Q: The target is a putative sterol carrier protein from Flammeovirgaceae.

Target sequence: MENVTVEEIMKSYQVRFLKDKAEGKTLCIQFDISGEGGKAFTLQIQNGTLETIEGLEGNADCVMSATAENYIQLETGVLNPVTAMFTGKVKASNMLKVTEFTSLFRGFVSVKNEGLI

Starting minibinder sequence: SKELAEAYQEYAKEVAKGIRKGFKEFVERERKRNPELVKTRDEDQLFDIFAKENGYNELMEKVVELALEVLELLQ

Backbone model:
Amino acid sequence: MENVTVEEIMKSYQVRFLKDKAEGKTLCIQFDISGEGGKAFTLQIQNGTLETIEGLEGNADCVMSATAENYIQLETGVLNPVTAMFTGKVKASNMLKVTEFTSLFRGFVSVKNEGLI
Amino acid sequence: SKELAEAYQEYAKEVAKGIRKGFKEFVERERKRNPELVKTRDEDQLFDIFAKENGYNELMEKVVELALEVLELLQ
Repeated sequence: MENVTVEEIMKSYQVRFLKDKAEGKTLCIQFDISGEGGKAFTLQIQNGTLETIEGLEGNADCVMSATAENYIQLETGVLNPVTAMFTGKVKASNMLKVTEFTSLFRGFVSVKNEGLI
Repeated sequence: SKELAEAYQEYAKEVAKGIRKGFKEFVERERKRNPELVKTRDEDQLFDIFAKENGYNELMEKVVELALEVLELLQ
């Protein structure tokens, strides 16, 4: 997977969103992606609807932190997510909320391979 | 329940803290007694050695599996 950017991954969440699984759920995840090519953004899920907001907005259920390099490696399958969490390469303020968040989206690689992004 | 979610979160936090502290100590120790090991490997490779020697891959997987079980119970 070549030349993937944080911006591309951020925009991909709308295509990856599993609306039916998100019915009745409210979840706010902030992404604090640092370093070269990094970006701060917020994903707000409300009752089957996803909104992407620039910056660290609202009252987050979980804040995800990583460098742009580590975040891209995580989303492109280069970095093992379990190892990333326990080594601190990717940090989450609430492991249950990040686990729930993950269940509401398809993987970046999967949708890219299908030509949907 | 709220109590279950809070207990899981504290458990996961303590496991992660223990693993990170253990890894830091492993690297510091190996830098002194086996410097060639540390010099020829990146951090990921050193962590793999550390995790295998201590059974931490299995522990990390169990912590994640428990998160899924807790989420099932909270639904």

A: All structures and binding effects here are a prediction model's presumably reasonable guesses, not measurements.

Q: What does F47L do to the starting binder?

A: Computed binding goes down sharply. The binder's Phe47, in helix 3, rests against the target's Thr83 and Thr87. With leucine there, the binder cannot be placed reliably on the target, so there are no new contacts to explain the drop.

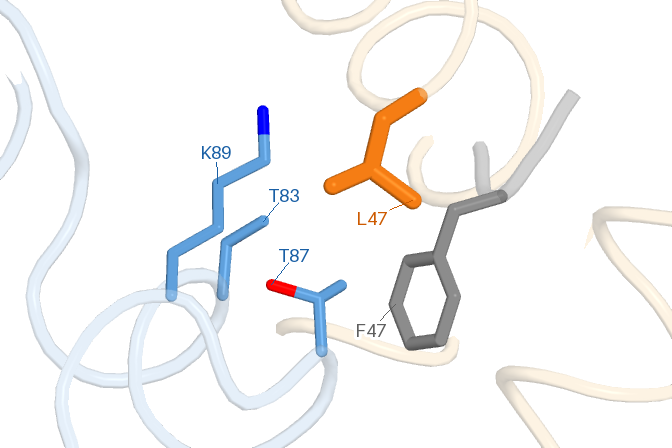
F47L is shown with the old side chain gray, the new one orange, and target residues Thr83, Thr87 and Lys89 blue. Here and below, any dashes link polar atoms that lie close in one sampled model; the text follows the consensus of the predictions, so the two can differ.

Q: What about A5K, in helix 1?

A: It comes out far behind the start in the prediction. The binder's Ala5 just grazes the target's Leu96, and the lysine variant has no dependable bound arrangement. A long, charged side chain may fit poorly beside that hydrophobic residue.

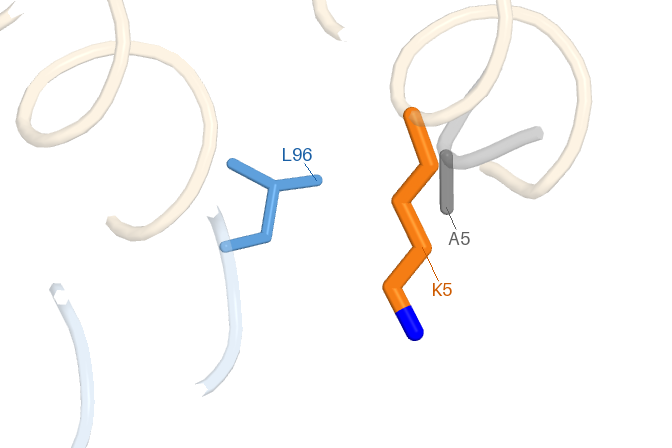
A5K is shown beside the target's Leu96.

Q: And A5R, at the same position?

A: The predicted effect is again strongly negative. Alanine's light touch on the target's Leu96 gives way to an uncertain complex. Arginine and lysine are both long and positive, so either size or charge could be responsible.

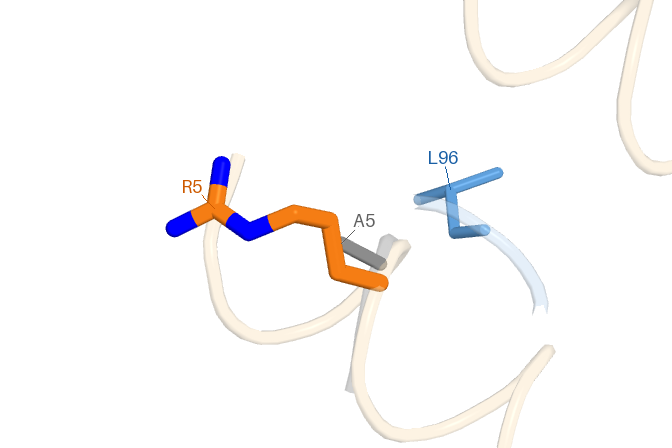
A5R is shown beside the target's Leu96.

Q: How does L74I fare?

A: Computed binding is essentially unchanged, and the start remains the running best. The binder's Leu74, in helix 4, only brushes the target's Leu96, while isoleucine makes no consistent contact. That marginal touch apparently contributes little.

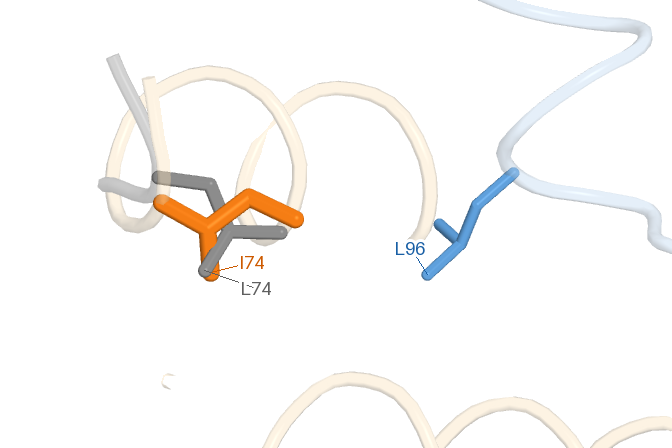
L74I appears with the target's Leu96.

Q: What happens with D44E?

A: Computed binding goes down. The binder's Asp44, in helix 3, forms a salt bridge with the target's Lys89, whereas glutamate only skims Lys89 and Leu79. The charge is the same, so the extra length probably misplaces the carboxylate. A new contact between binder Met60 and target Val82 does not compensate.

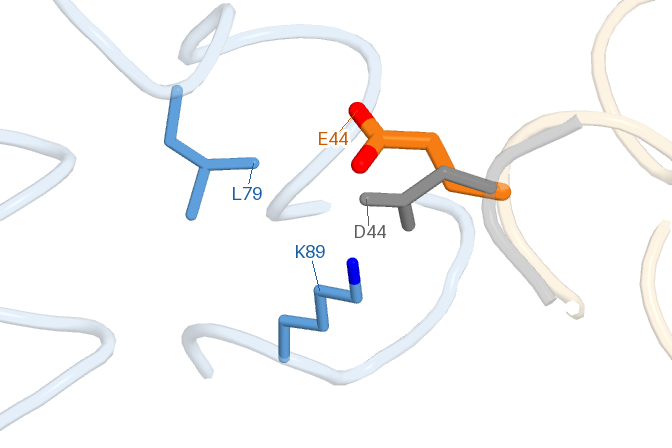
D44E appears with the target's Leu79 and Lys89.

Q: What does Y8V do?

A: It falls far behind in the prediction. The binder's Tyr8, in helix 1, lies against the target's Leu96, and with valine no clear binding mode emerges. Valine's shorter reach and weaker preference for helices could both matter.

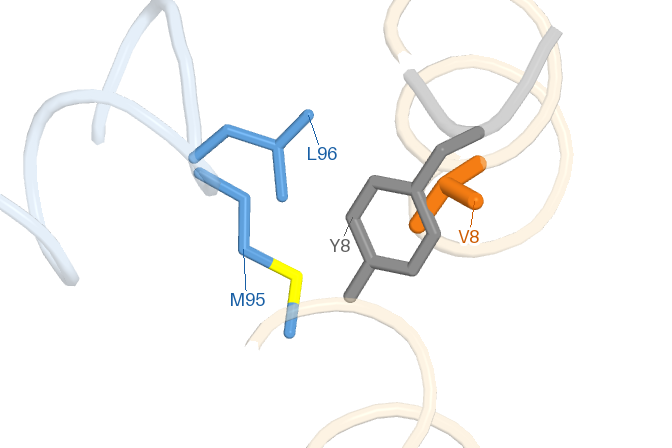
Y8V is drawn with the target's Met95 and Leu96.

Q: And Y8L together with I19R?

A: The pair has a large negative predicted effect. In the start, binder Tyr8 meets target Leu96, and binder Ile19, also in helix 1, meets target Phe86. The variant's placement is unreliable. Removing an aromatic ring or putting charge into a hydrophobic contact might each hurt, but the two cannot be separated here.

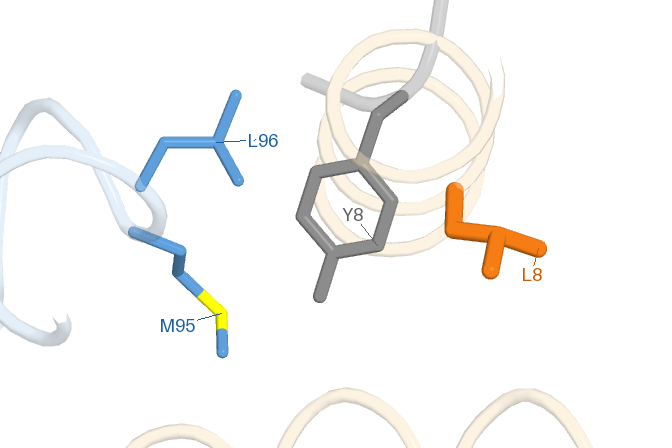
Y8L is shown with the target's Met95 and Leu96, the variant laid onto the earlier design's pose.

Q: How does V15M compare?

A: It comes out behind the start in the prediction. The binder's Val15, in helix 1, sits against the target's Phe86, and the methionine variant yields no trustworthy complex. Both side chains are hydrophobic, so shape or length may be the issue.

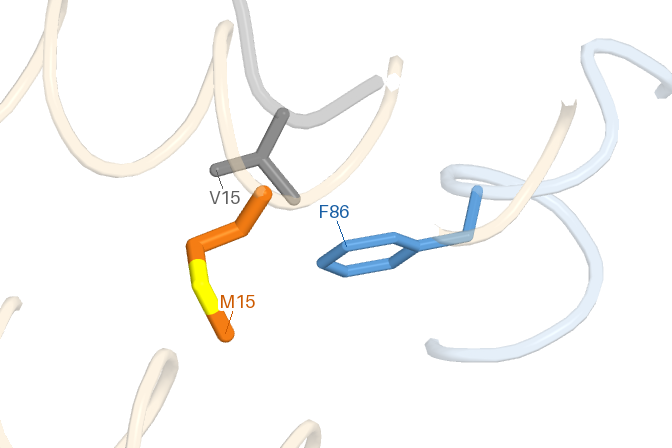
V15M is drawn with the target's Phe86.

Q: What about F47G?

A: Computed binding goes up greatly, making this the running best. Where the binder's Phe47 pressed on the target's Thr83 and Thr87, glycine only brushes Thr83 and Phe86. The surrounding interface rearranges: binder Arg20 and Phe23 now pack against target Phe86, while binder Ala16, Met60 and Val63 lose their packing on it. Binder Ala12 also reaches target Met95.

Removing the side chain plausibly lets the binder settle differently around Phe86, which the still bulky leucine may not allow.

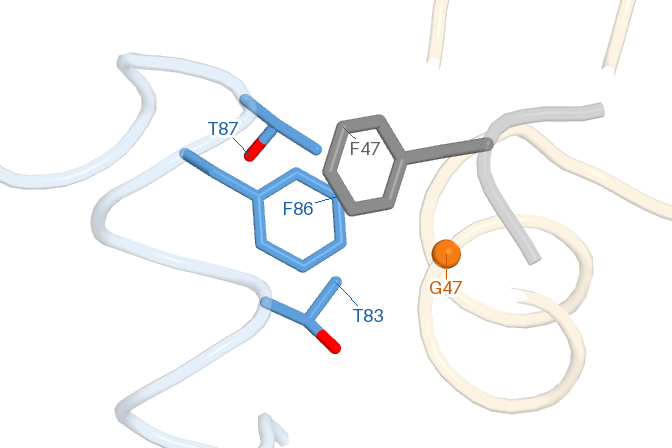
F47G is shown with the target's Thr83, Phe86 and Thr87.

Q: With Gly47 carried forward, what does E43D do?

A: The predicted effect is negative. The binder's Glu43, in helix 3, leans on the target's Thr87 and forms a salt bridge with its Lys89. Aspartate only grazes target Thr83 and Thr87, and seems too short to keep the charge pair.

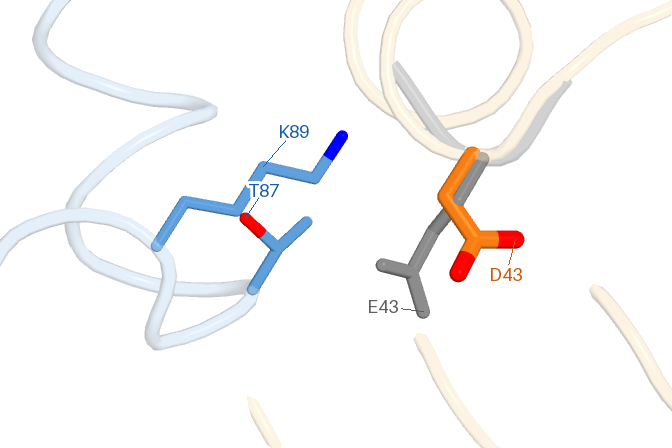
E43D appears with the target's Thr87 and Lys89.

Q: How do Y8H and L74F fare together?

A: Computed binding goes down steeply. Beforehand, binder Tyr8 rests on target Leu96 and binder Leu74 lightly touches it; afterward, the bound arrangement is uncertain. Smaller, more polar histidine may cover Leu96 poorly, in keeping with the other Tyr8 replacements, though the added phenylalanine could also contribute.

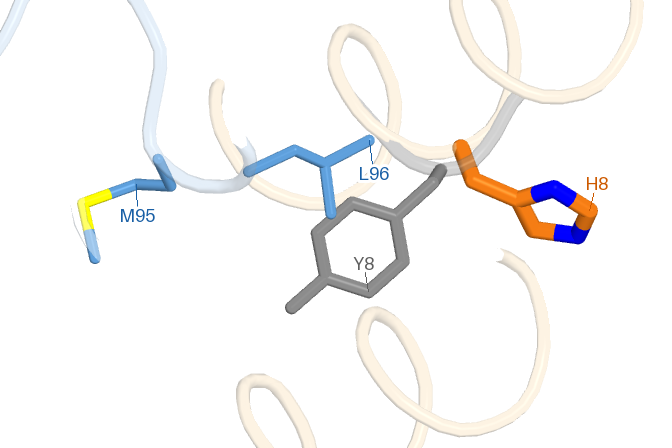
Y8H is drawn with the target's Met95 and Leu96.

Q: What happens with Q9N?

A: It comes out ahead in the prediction and joins F47G in the running best. The binder's Gln9, in helix 1, lies against the target's Asn94 and hydrogen-bonds to its Met95 backbone. Asparagine keeps that bond and adds hydrogen bonds to target Asn94 and the Leu96 backbone. The shorter side chain appears to position its amide better for these polar groups.

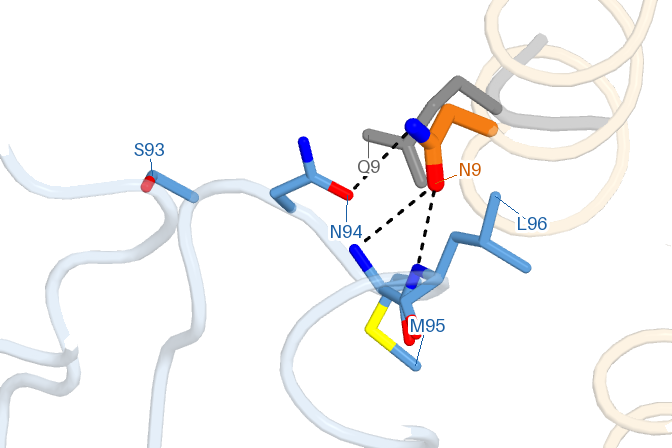
Q9N is shown with the target's Ser93, Asn94, Met95 and Leu96.

Q: What about R20K with Y56I?

A: The predicted effect is about neutral, and neither change is kept. Binder Arg20, in helix 1, packs against target Phe86 and Thr87 and hydrogen-bonds to their backbone, while lysine merely skims Phe86. In helix 4, binder Tyr56 grazes target Val82, while isoleucine packs against Phe86.

Binder Tyr8 also loses its packing on target Met95, and binder Asn57 its hydrogen bond to target Asn80. The new hydrophobic contact may offset these losses.

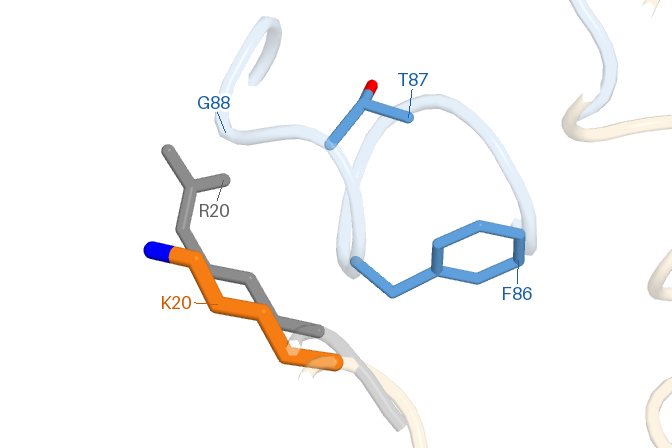
R20K appears with the target's Phe86, Thr87 and Gly88.

Q: And Y56M with L71W?

A: This variant lands far behind the running best in the prediction. Binder Tyr56 has only slight contact with target Val82, but binder Leu71, also in helix 4, sits against target Leu96 and Glu100. The variant cannot be positioned with confidence. Tryptophan may be too bulky there, although the methionine could share the blame.

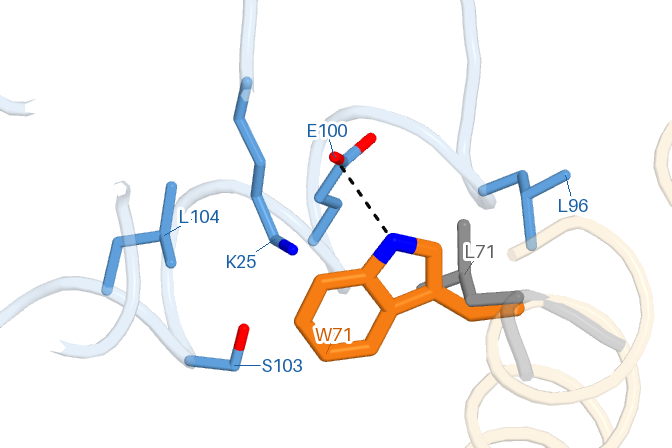
L71W is drawn with the target's Lys25, Leu96, Glu100, Ser103 and Leu104.

Q: What does K17E do?

A: Computed binding stays about level, so the running best stands. Neither lysine nor glutamate at this helix 1 position makes lasting contact with the target, which probably explains why reversing the charge matters so little.

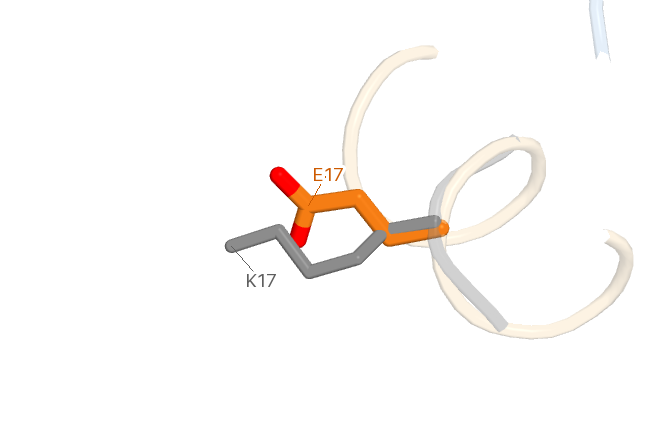
K17E is shown with no target residue close enough to draw.

Q: How do A16I and L68Y fare together?

A: The predicted effect is positive, and both enter the running best. Binder Ala16, in helix 1, only brushes target Phe86, whereas isoleucine packs against Met85, Phe86 and Met95. In helix 4, binder Tyr68 keeps leucine's contact with target Thr99 and extends to Ser103. Both larger side chains seem to fill available space, but neither can be credited alone.

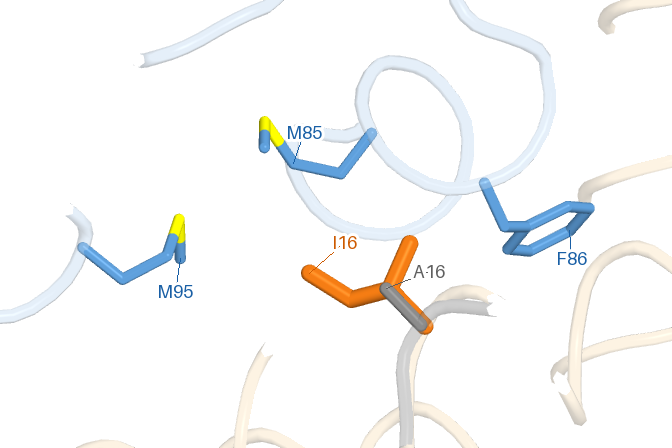
A16I appears with the target's Met85, Phe86 and Met95.

Q: What happens with F23G?

A: Computed binding goes down sharply. The binder's Phe23, in helix 1, covers the target's Phe86 and Thr87, while glycine scarcely reaches Phe86. Binder Ile16 and Ala51 also lose their packing on that ring, suggesting that Phe23 helps hold the cluster together. A new backbone hydrogen bond from binder Asp48 to target Thr83 does not make up for it.

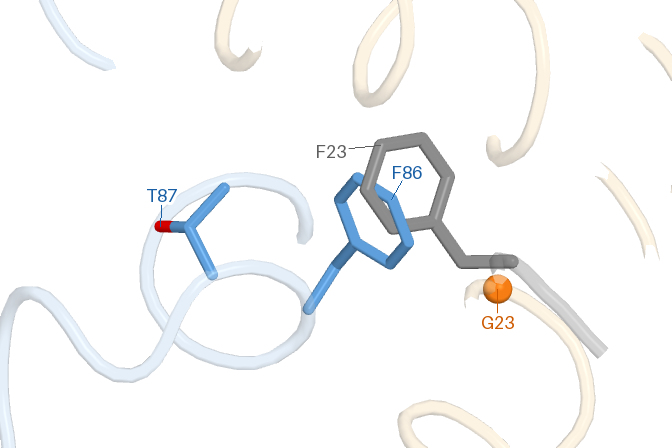
F23G is drawn with the target's Phe86 and Thr87.

Q: And F23Q with D48T?

A: The pair comes out far behind in the prediction. Glutamine only grazes target Phe86 and Thr87, where phenylalanine packed. In helix 3, threonine reduces binder Asp48's hydrogen bond with target Thr83 to a faint touch. Binder Ile16 loses its packing on target Met85 and Phe86, and binder Arg20 its bond to the Phe86 backbone. Given F23G, losing the ring is a likely cause, though D48T's share is unknown.

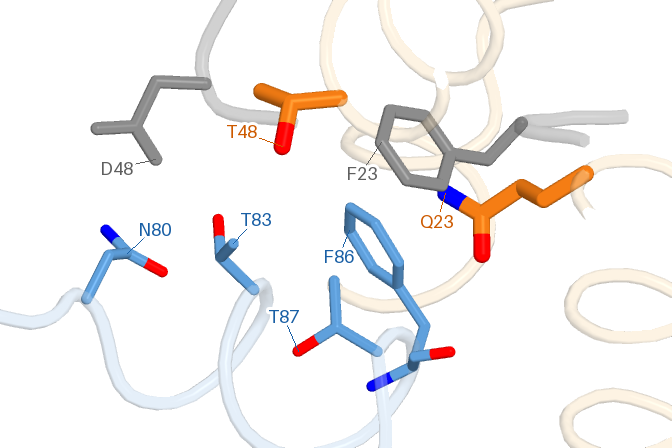
F23Q and D48T are shown with the target's Asn80, Thr83, Phe86 and Thr87.

Q: Which design is best overall?

A: The one carrying Q9N, A16I, F47G and L68Y. It comes out far ahead of the start in the prediction, with a confidently modelled interface.

Final sequence: SKELAEAYNEYAKEVIKGIRKGFKEFVERERKRNPELVKTRDEDQLGDIFAKENGYNELMEKVVELAYEVLELLQ

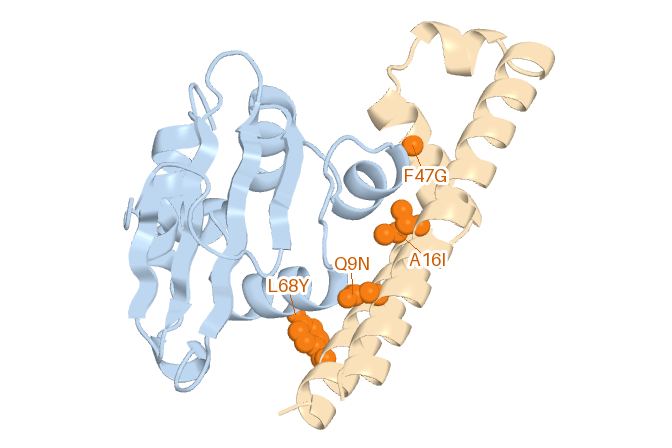
The whole final complex is shown with the target pale blue, the binder pale orange, and side chains that differ from the start as orange spheres.

Q: What does this target want from a binder?

A: The predictions favor enclosing the target's Phe86 with mostly hydrophobic side chains: binder Ile16, Ile19, Phe23, Phe50 and Ala51, with Arg20 bonding to its backbone. Glycine at binder position 47 appears to make room for this arrangement.

Around the target's Met95 and Leu96, they favor packing from binder Tyr8, Ala12, Val70 and Leu71, plus the short amide of Asn9 for hydrogen bonds. Binder Tyr68 extends the interface to target Thr99 and Ser103.

The target's Lys89 is best matched by acids of particular lengths, binder Glu43 and Asp44. Binder Asp48 and Asn57 add hydrogen bonds to target Thr83 and Asn80, respectively.

In the binder, the predictions disfavor long positive side chains at position 5, methionine at 15, leucine at 47, and replacing Tyr8 or Phe23. Arginine at 19 and tryptophan at 71 are also suspect, though each appears only alongside another change.